The target is a CARDB-domain protein from Natronoarchaeaceae, related to intracellular proteinase inhibitors: MSLEPALSATIDRDVTFRLTVTNAGSTPVELTFRDGRRADIVVYGATTDEECWRWSDGKLFTQAIERVTLAPGDQFEREYVWSDPPSGEYVAVAALTADEDVTARVAVTI

The starting binder is an antibody Fv: VH: EVQLLESGGGLVQPGGSLRLSCAASGFLSKAYAISWVRQAPGKGLEWVSAILDVFDSTYYADSVKGRFTISRDNSKNTLYLQMNSLRAEDTAVYYCARTGSVLNLGLALWGRGTLVTVSS VL: QSVLTQPPSVSAAPGQKVTISCSGSSSNIGRYDVSWYQQLPGTAPKLLIYDNNKRPSGIPDRFSGSKSGTSATLGITGLQTGDEADYYCGTSGNSSDYTVFGGGTKLTVL

Numbering is sequential along each chain. Binder residues are always marked VH or VL, and unmarked residues belong to the target. All structures and binding effects here are model predictions, not experimental findings.

The site is a largely hydrophobic face of strands, including V42, Y44, V91, V93 and A95, bordered by charged E4, D49, D101 and R105. At the start, VH F55 lies across D40 to V42 and V93 to A95, VH V102 and VH L103 cover V91, VH Y32 hydrogen-bonds to D49, and VL R31 forms a salt bridge with E4. Each design is compared with the parent sequence, the best so far.

In the model, does VH V54→I tighten or loosen the complex?

Result: It loosens it, so the swap is dropped. Valine in this CDR-H2 position packs against V42 and Y44. Isoleucine keeps Y44, trades V42 for V93 and hydrogen-bonds through its backbone to R54. The extra carbon may spoil a close fit despite the new contacts.

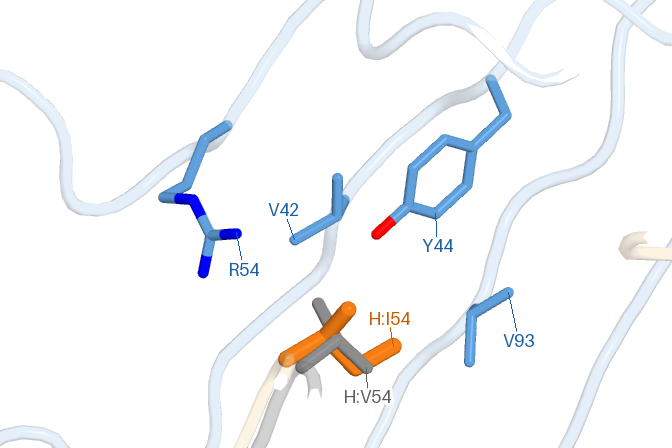
VH V54→I with target V42, Y44, R54 and V93, showing the old side chain in gray, the new in orange and target residues in blue. Here and below, any dashes link polar atoms that lie close in one sampled model; the text follows the consensus of the predictions, so the two can differ.

What is the expected binding outcome of VH V102→I with VL S96→G?

Result: Probably unchanged binding, and neither swap is kept. In CDR-H3, isoleucine preserves valine's contacts with Y44, A46, D49 and V91 and adds a backbone hydrogen bond to R105. The glycine gives up a faint contact with D101, while VL R31 loses its packing on E4. Gains and losses may cancel.

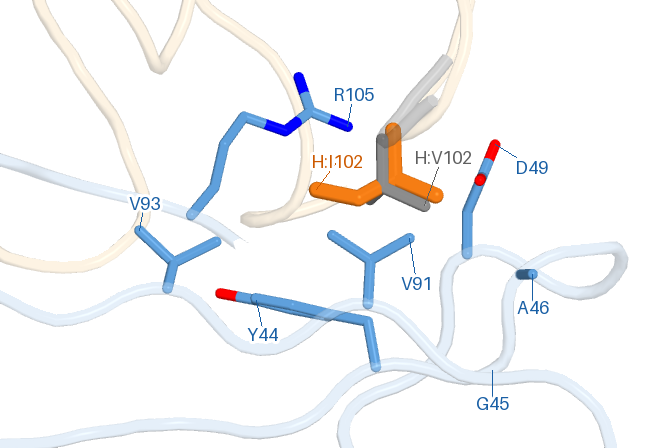
VH V102→I with target Y44, A46, D49, V91 and R105.

Would VH S101→E be predicted to mature affinity?

Result: No, predicted affinity erodes sharply, and the swap is discarded. The CDR-H3 serine just grazes D49; with glutamate, the model cannot place the antibody reliably. A longer, negatively charged side chain beside an aspartate suggests repulsion or crowding.

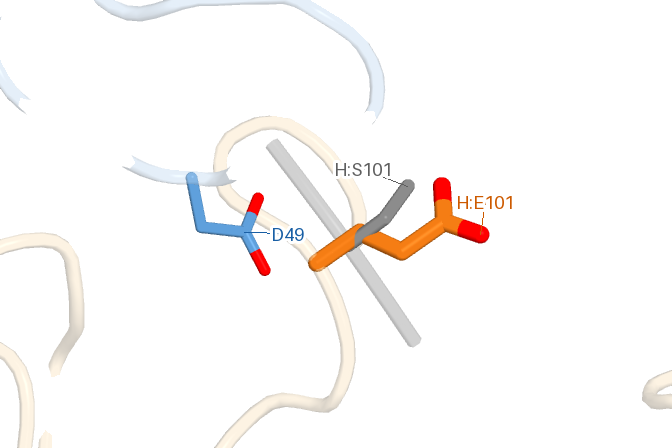
VH S101→E with target D49.

Does the design with VH V102→I and VL Y32→R retain less predicted affinity than the parent sequence?

Result: No, it holds more, and both swaps enter the parent sequence. The isoleucine packs against Y44, D49 and V91, leaves A46, and has its backbone hydrogen bond to R105 instead of D49. In CDR-L1, tyrosine's light touch on P5 becomes arginine's light touch on M1. Positive charge may suit this acidic target, but neither swap is tested alone, so the credit cannot be divided.

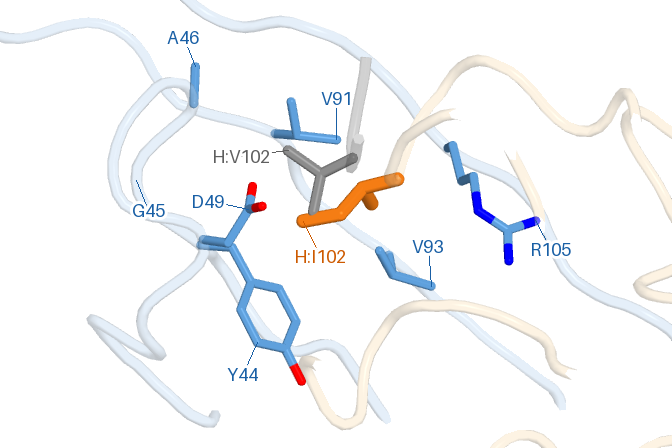
VH V102→I with target Y44, D49, V91 and R105.

Does VH A31→G tighten or loosen the modelled complex?

Result: It tightens it, and the glycine is carried forward. Alanine packs against Y44, whereas glycine hydrogen-bonds to it through the backbone. VH F27 now reaches D49 and E50, and VH S29 reaches D49. Removing a methyl group probably lets CDR-H1 settle closer to the target.

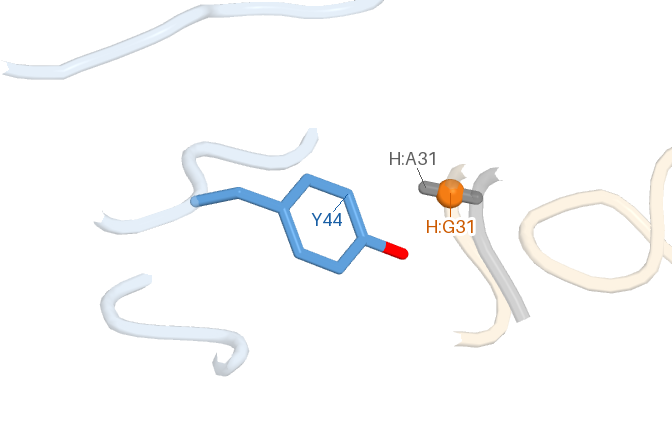
VH A31→G with target Y44.

How is binding expected to respond to VH L103→Y?

Result: It is probably much diminished, so leucine stays. Tyrosine keeps leucine's packing against V91, R105 and V106 and adds A107. The contacts do not explain the loss, though a rigid, polar-tipped ring may fit this surface less well.

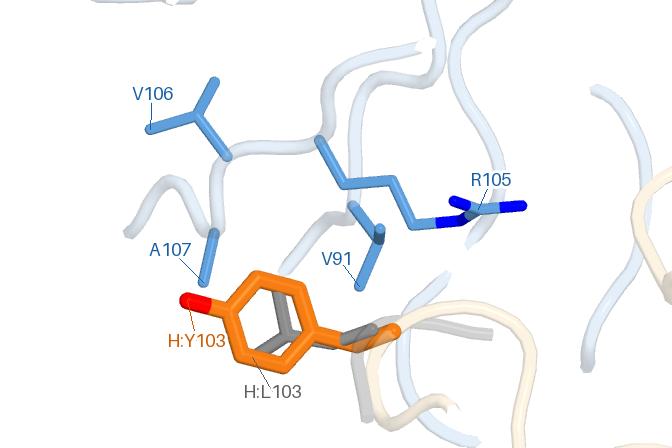
VH L103→Y with target V91, R105, V106 and A107.

Would the model count VH S57→I as an affinity-maturing swap?

Result: Yes, predicted affinity rises, and the swap joins the parent sequence. This CDR-H2 serine makes no lasting contact, but isoleucine reaches D101, which VH Y59 also touches. The longer nonpolar side chain plausibly extends the packing at the edge of the site.

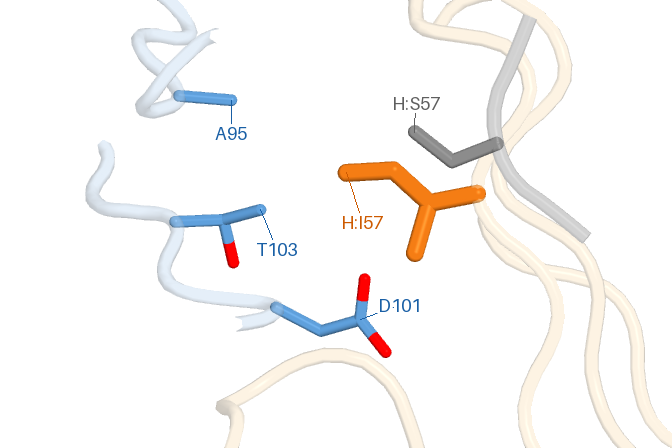
VH S57→I with target A95, D101 and T103.

Is the VH L103→R design predicted to retain less affinity than the parent sequence?

Result: Yes, far less, and it is set aside. Arginine abandons V91, R105 and V106 to lie against A46 and form a salt bridge with E89. VH F27 and VH S29 also lose their packing on D49. The new charge pair apparently cannot compensate. Together with the tyrosine result, this suggests the position prefers a compact, nonpolar side chain.

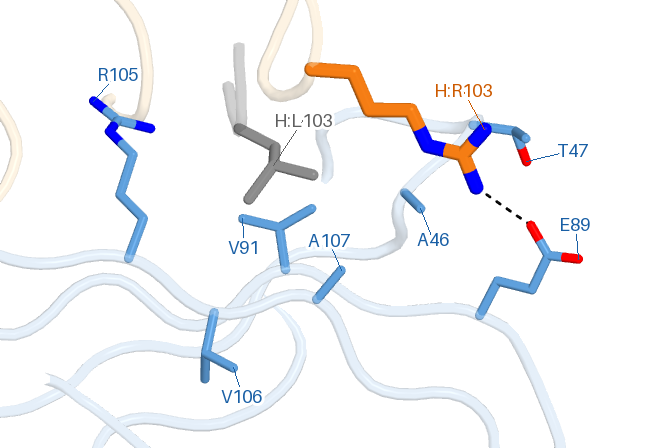
VH L103→R with target A46, E89, V91, R105 and V106.

In the model, does VH A108→G tighten or loosen the complex?

Result: Neither; the complex is about as tight, and alanine stays. Neither residue makes lasting contact with the target from this CDR-H3 position. VH L103 picks up A107, with no evident benefit.

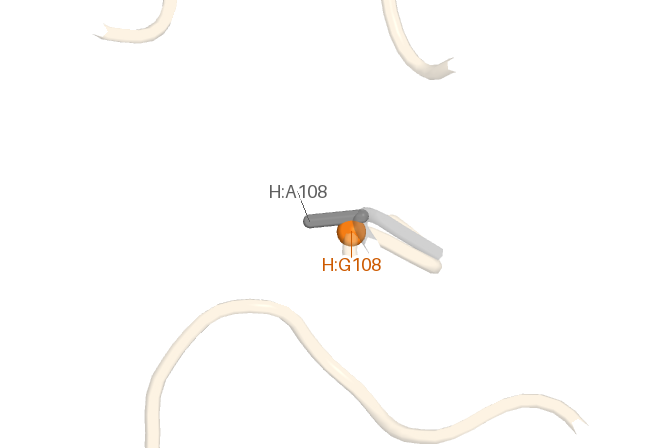
VH A108→G, with no target residue near enough to draw.

What is the expected binding outcome of VH G31→N?

Result: Probably greatly diminished binding, so glycine remains. The parent's backbone hydrogen-bonds to Y44 here, but the asparagine design has no dependable docking position. Since glycine also outperforms alanine, there seems to be little room for a side chain.

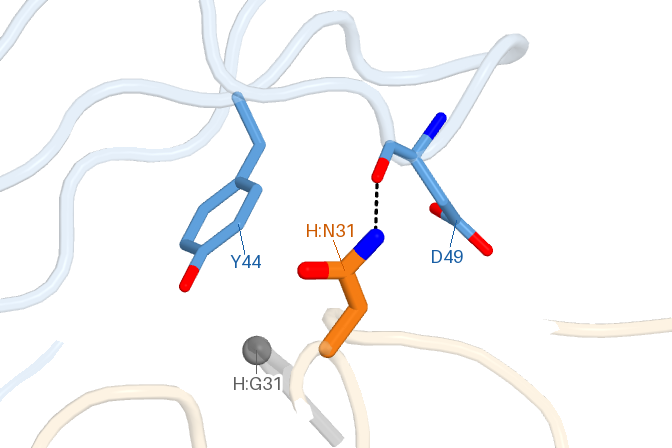
VH G31→N with target Y44 and D49.

Would VH T58→K with VH G106→A be predicted to mature affinity?

Result: No, predicted affinity stays flat, and neither is adopted. Threonine brushes D101, but lysine forms no lasting contact with it despite the opposite charge. VH position 106 stays clear of the target either way.

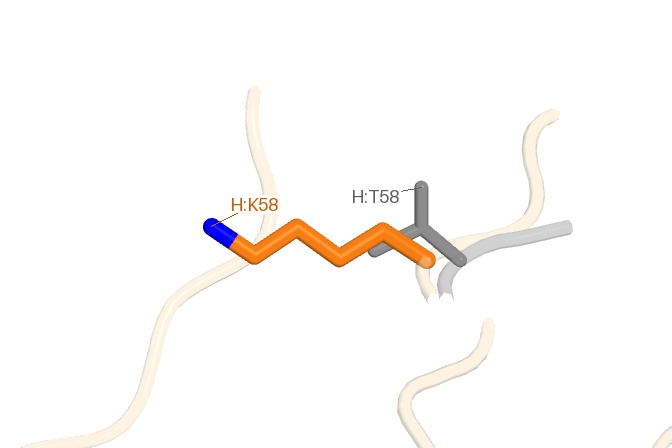
VH T58→K, with no target residue near enough to draw.

Does the VL N94→D design retain less predicted affinity than the parent sequence?

Result: No, it retains about the same, and the parent sequence stands. The CDR-L3 asparagine skims M1 and L3, while aspartate hydrogen-bonds to the backbone of M1. A bond to a chain end, likely mobile and exposed to water, may be worth little.

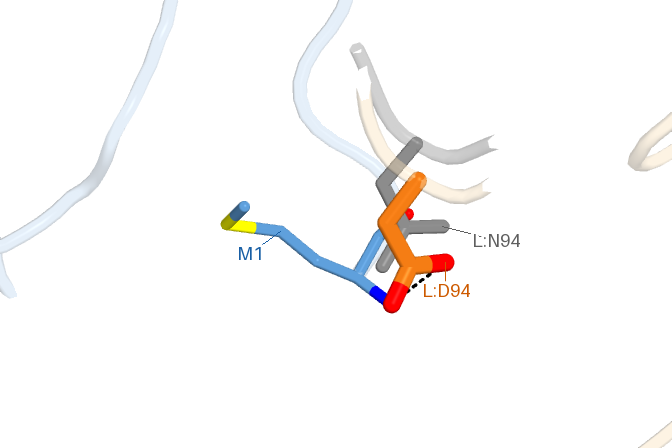
VL N94→D with target M1.

Does VH L105→W tighten or loosen the modelled complex?

Result: Neither; it is essentially unchanged, and leucine is retained. Leucine packs against the target's R105, whereas tryptophan finds no steady partner. VH L52 gains contact with T103. Either that compensates or the leucine contact contributes little.

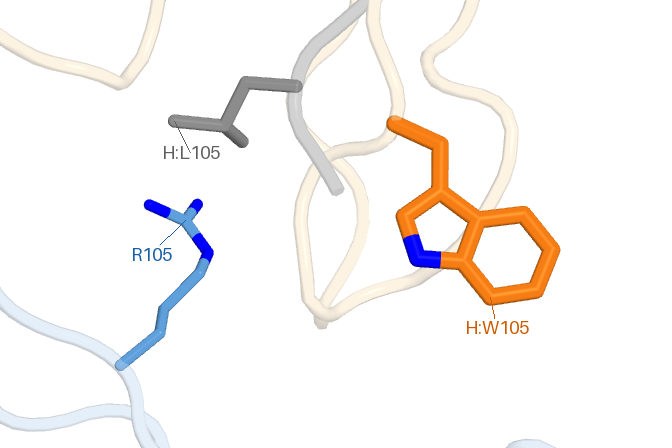
VH L105→W with target R105.

What binding outcome is expected from VH F55→E with VL S95→H?

Result: Probably far weaker binding, and both swaps are dropped. In the parent, the phenylalanine covers D40, V42, V93, A94 and A95, and the serine hydrogen-bonds to T103. The new design cannot be docked with confidence. A negative charge on a hydrophobic patch beside D40 is a likely cause, but the bulkier histidine could also contribute.

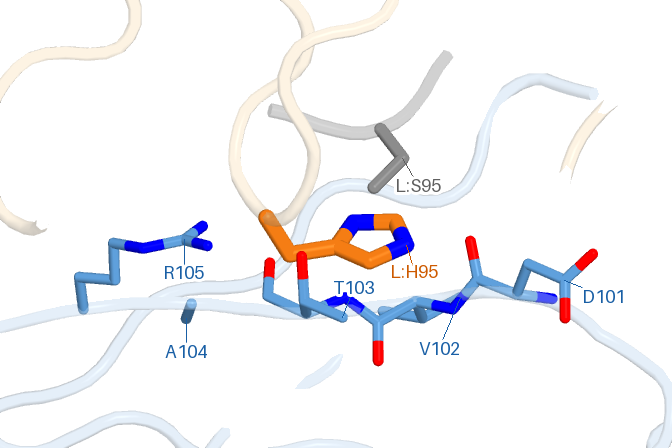
VL S95→H, laid onto the parent's pose, with target D101, T103 and R105.

Would the model count VH F55→H with VH L105→A as affinity-maturing?

Result: No, predicted affinity erodes heavily, and neither is kept. Histidine leaves D40, V42, V93 and A94, packing against A95 and T97 and hydrogen-bonding to the backbone of L96. Alanine loses leucine's contact with R105. Elsewhere, VH I57 loses D101, and VL D97 comes close to that like charge. Losing the same R105 contact is tolerated with tryptophan, so suspicion falls on the more polar ring at VH 55, though that swap is not tested alone.

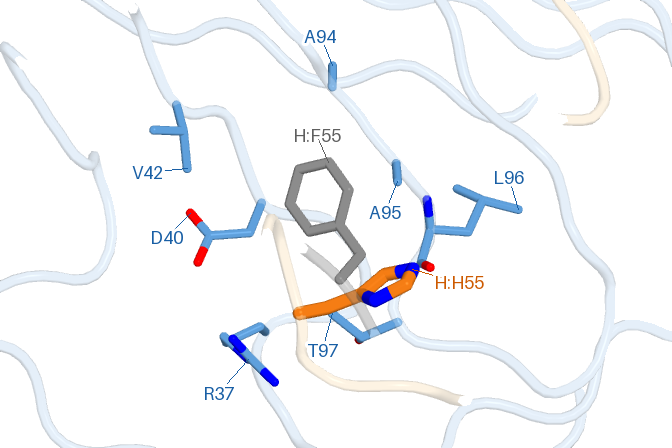
VH F55→H with target D40, V42, A95, L96 and T97.

Is the VH F27→T design predicted to retain less affinity than the parent sequence?

Result: No, it retains roughly the same, and phenylalanine stays. The ring rests against D49 and E50, contacts that threonine lacks, while VH L52 gains T103. Aromatic packing on this acidic loop appears dispensable.

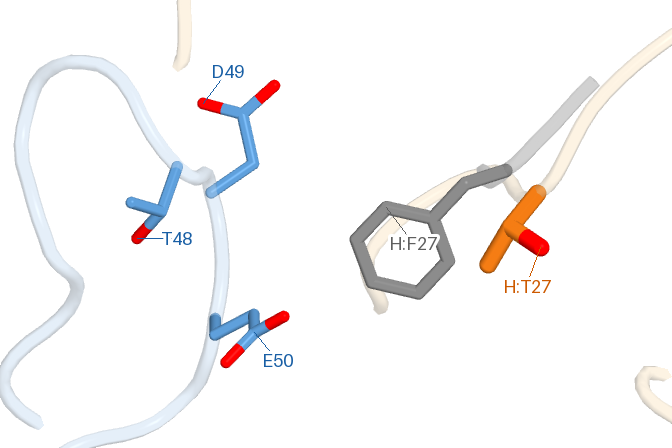
VH F27→T with target T48, D49 and E50.

In the model, does VH S29→Y with VH L52→Q tighten or loosen the complex?

Result: It loosens it greatly, and both swaps are discarded. Serine packs against D49 and hydrogen-bonds to its backbone; tyrosine does neither, and the bond from VH G31 to Y44 disappears too. Leucine lightly touches V93, T103 and R105, while glutamine keeps only the latter two. A displaced CDR-H1 could explain the loss, but so could added polarity near V93.

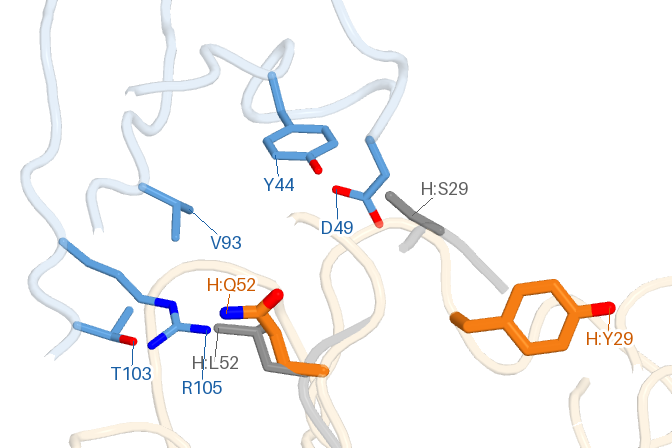
VH L52→Q and VH S29→Y with target Y44, D49, V93, T103 and R105.

The best design carries VH A31→G, VH S57→I, VH V102→I and VL Y32→R. It has a confidently modelled interface and is predicted to bind far better than the start: VH: EVQLLESGGGLVQPGGSLRLSCAASGFLSKGYAISWVRQAPGKGLEWVSAILDVFDITYYADSVKGRFTISRDNSKNTLYLQMNSLRAEDTAVYYCARTGSILNLGLALWGRGTLVTVSS VL: QSVLTQPPSVSAAPGQKVTISCSGSSSNIGRRDVSWYQQLPGTAPKLLIYDNNKRPSGIPDRFSGSKSGTSATLGITGLQTGDEADYYCGTSGNSSDYTVFGGGTKLTVL

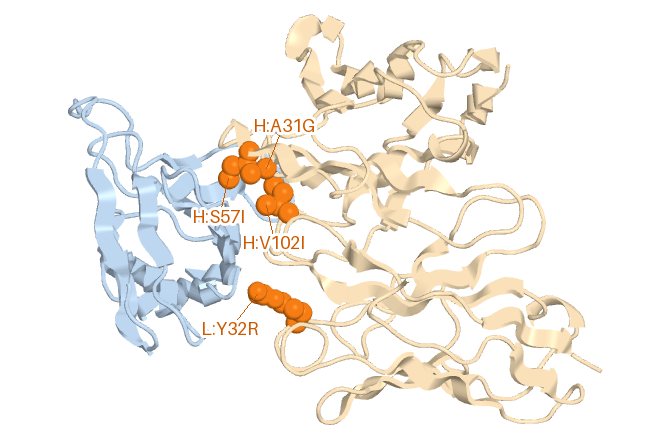
The final complex, with the target pale blue, the binder pale orange and side chains that differ from the start as orange spheres.

The predictions favor well-fitted nonpolar side chains over the target's strands: valine at VH 54 against V42 and Y44, phenylalanine at VH 55 over V42 and V93 to A95, and leucine at VH 103 against V91, R105 and V106. Isoleucine at VH 57 extends the packing to D101, and isoleucine at VH 102, adopted together with arginine at VL 32, covers Y44 and V91.

Near Y44 and D49, they favor small residues, with glycine at VH 31 and serine at VH 29 and VH 101. Polar contacts complete the modelled rim: VH Y32 with D49, VL R31 with E4, VL S95 with T103, and VL D97 with T103 and R105.

They argue against negative charge beside D49, added bulk at VH 31 or VH 54, tyrosine or arginine at VH 103, and probably polar replacements for VH F55. An extra contact or salt bridge is no guarantee of better predicted binding, especially when it costs existing hydrophobic packing.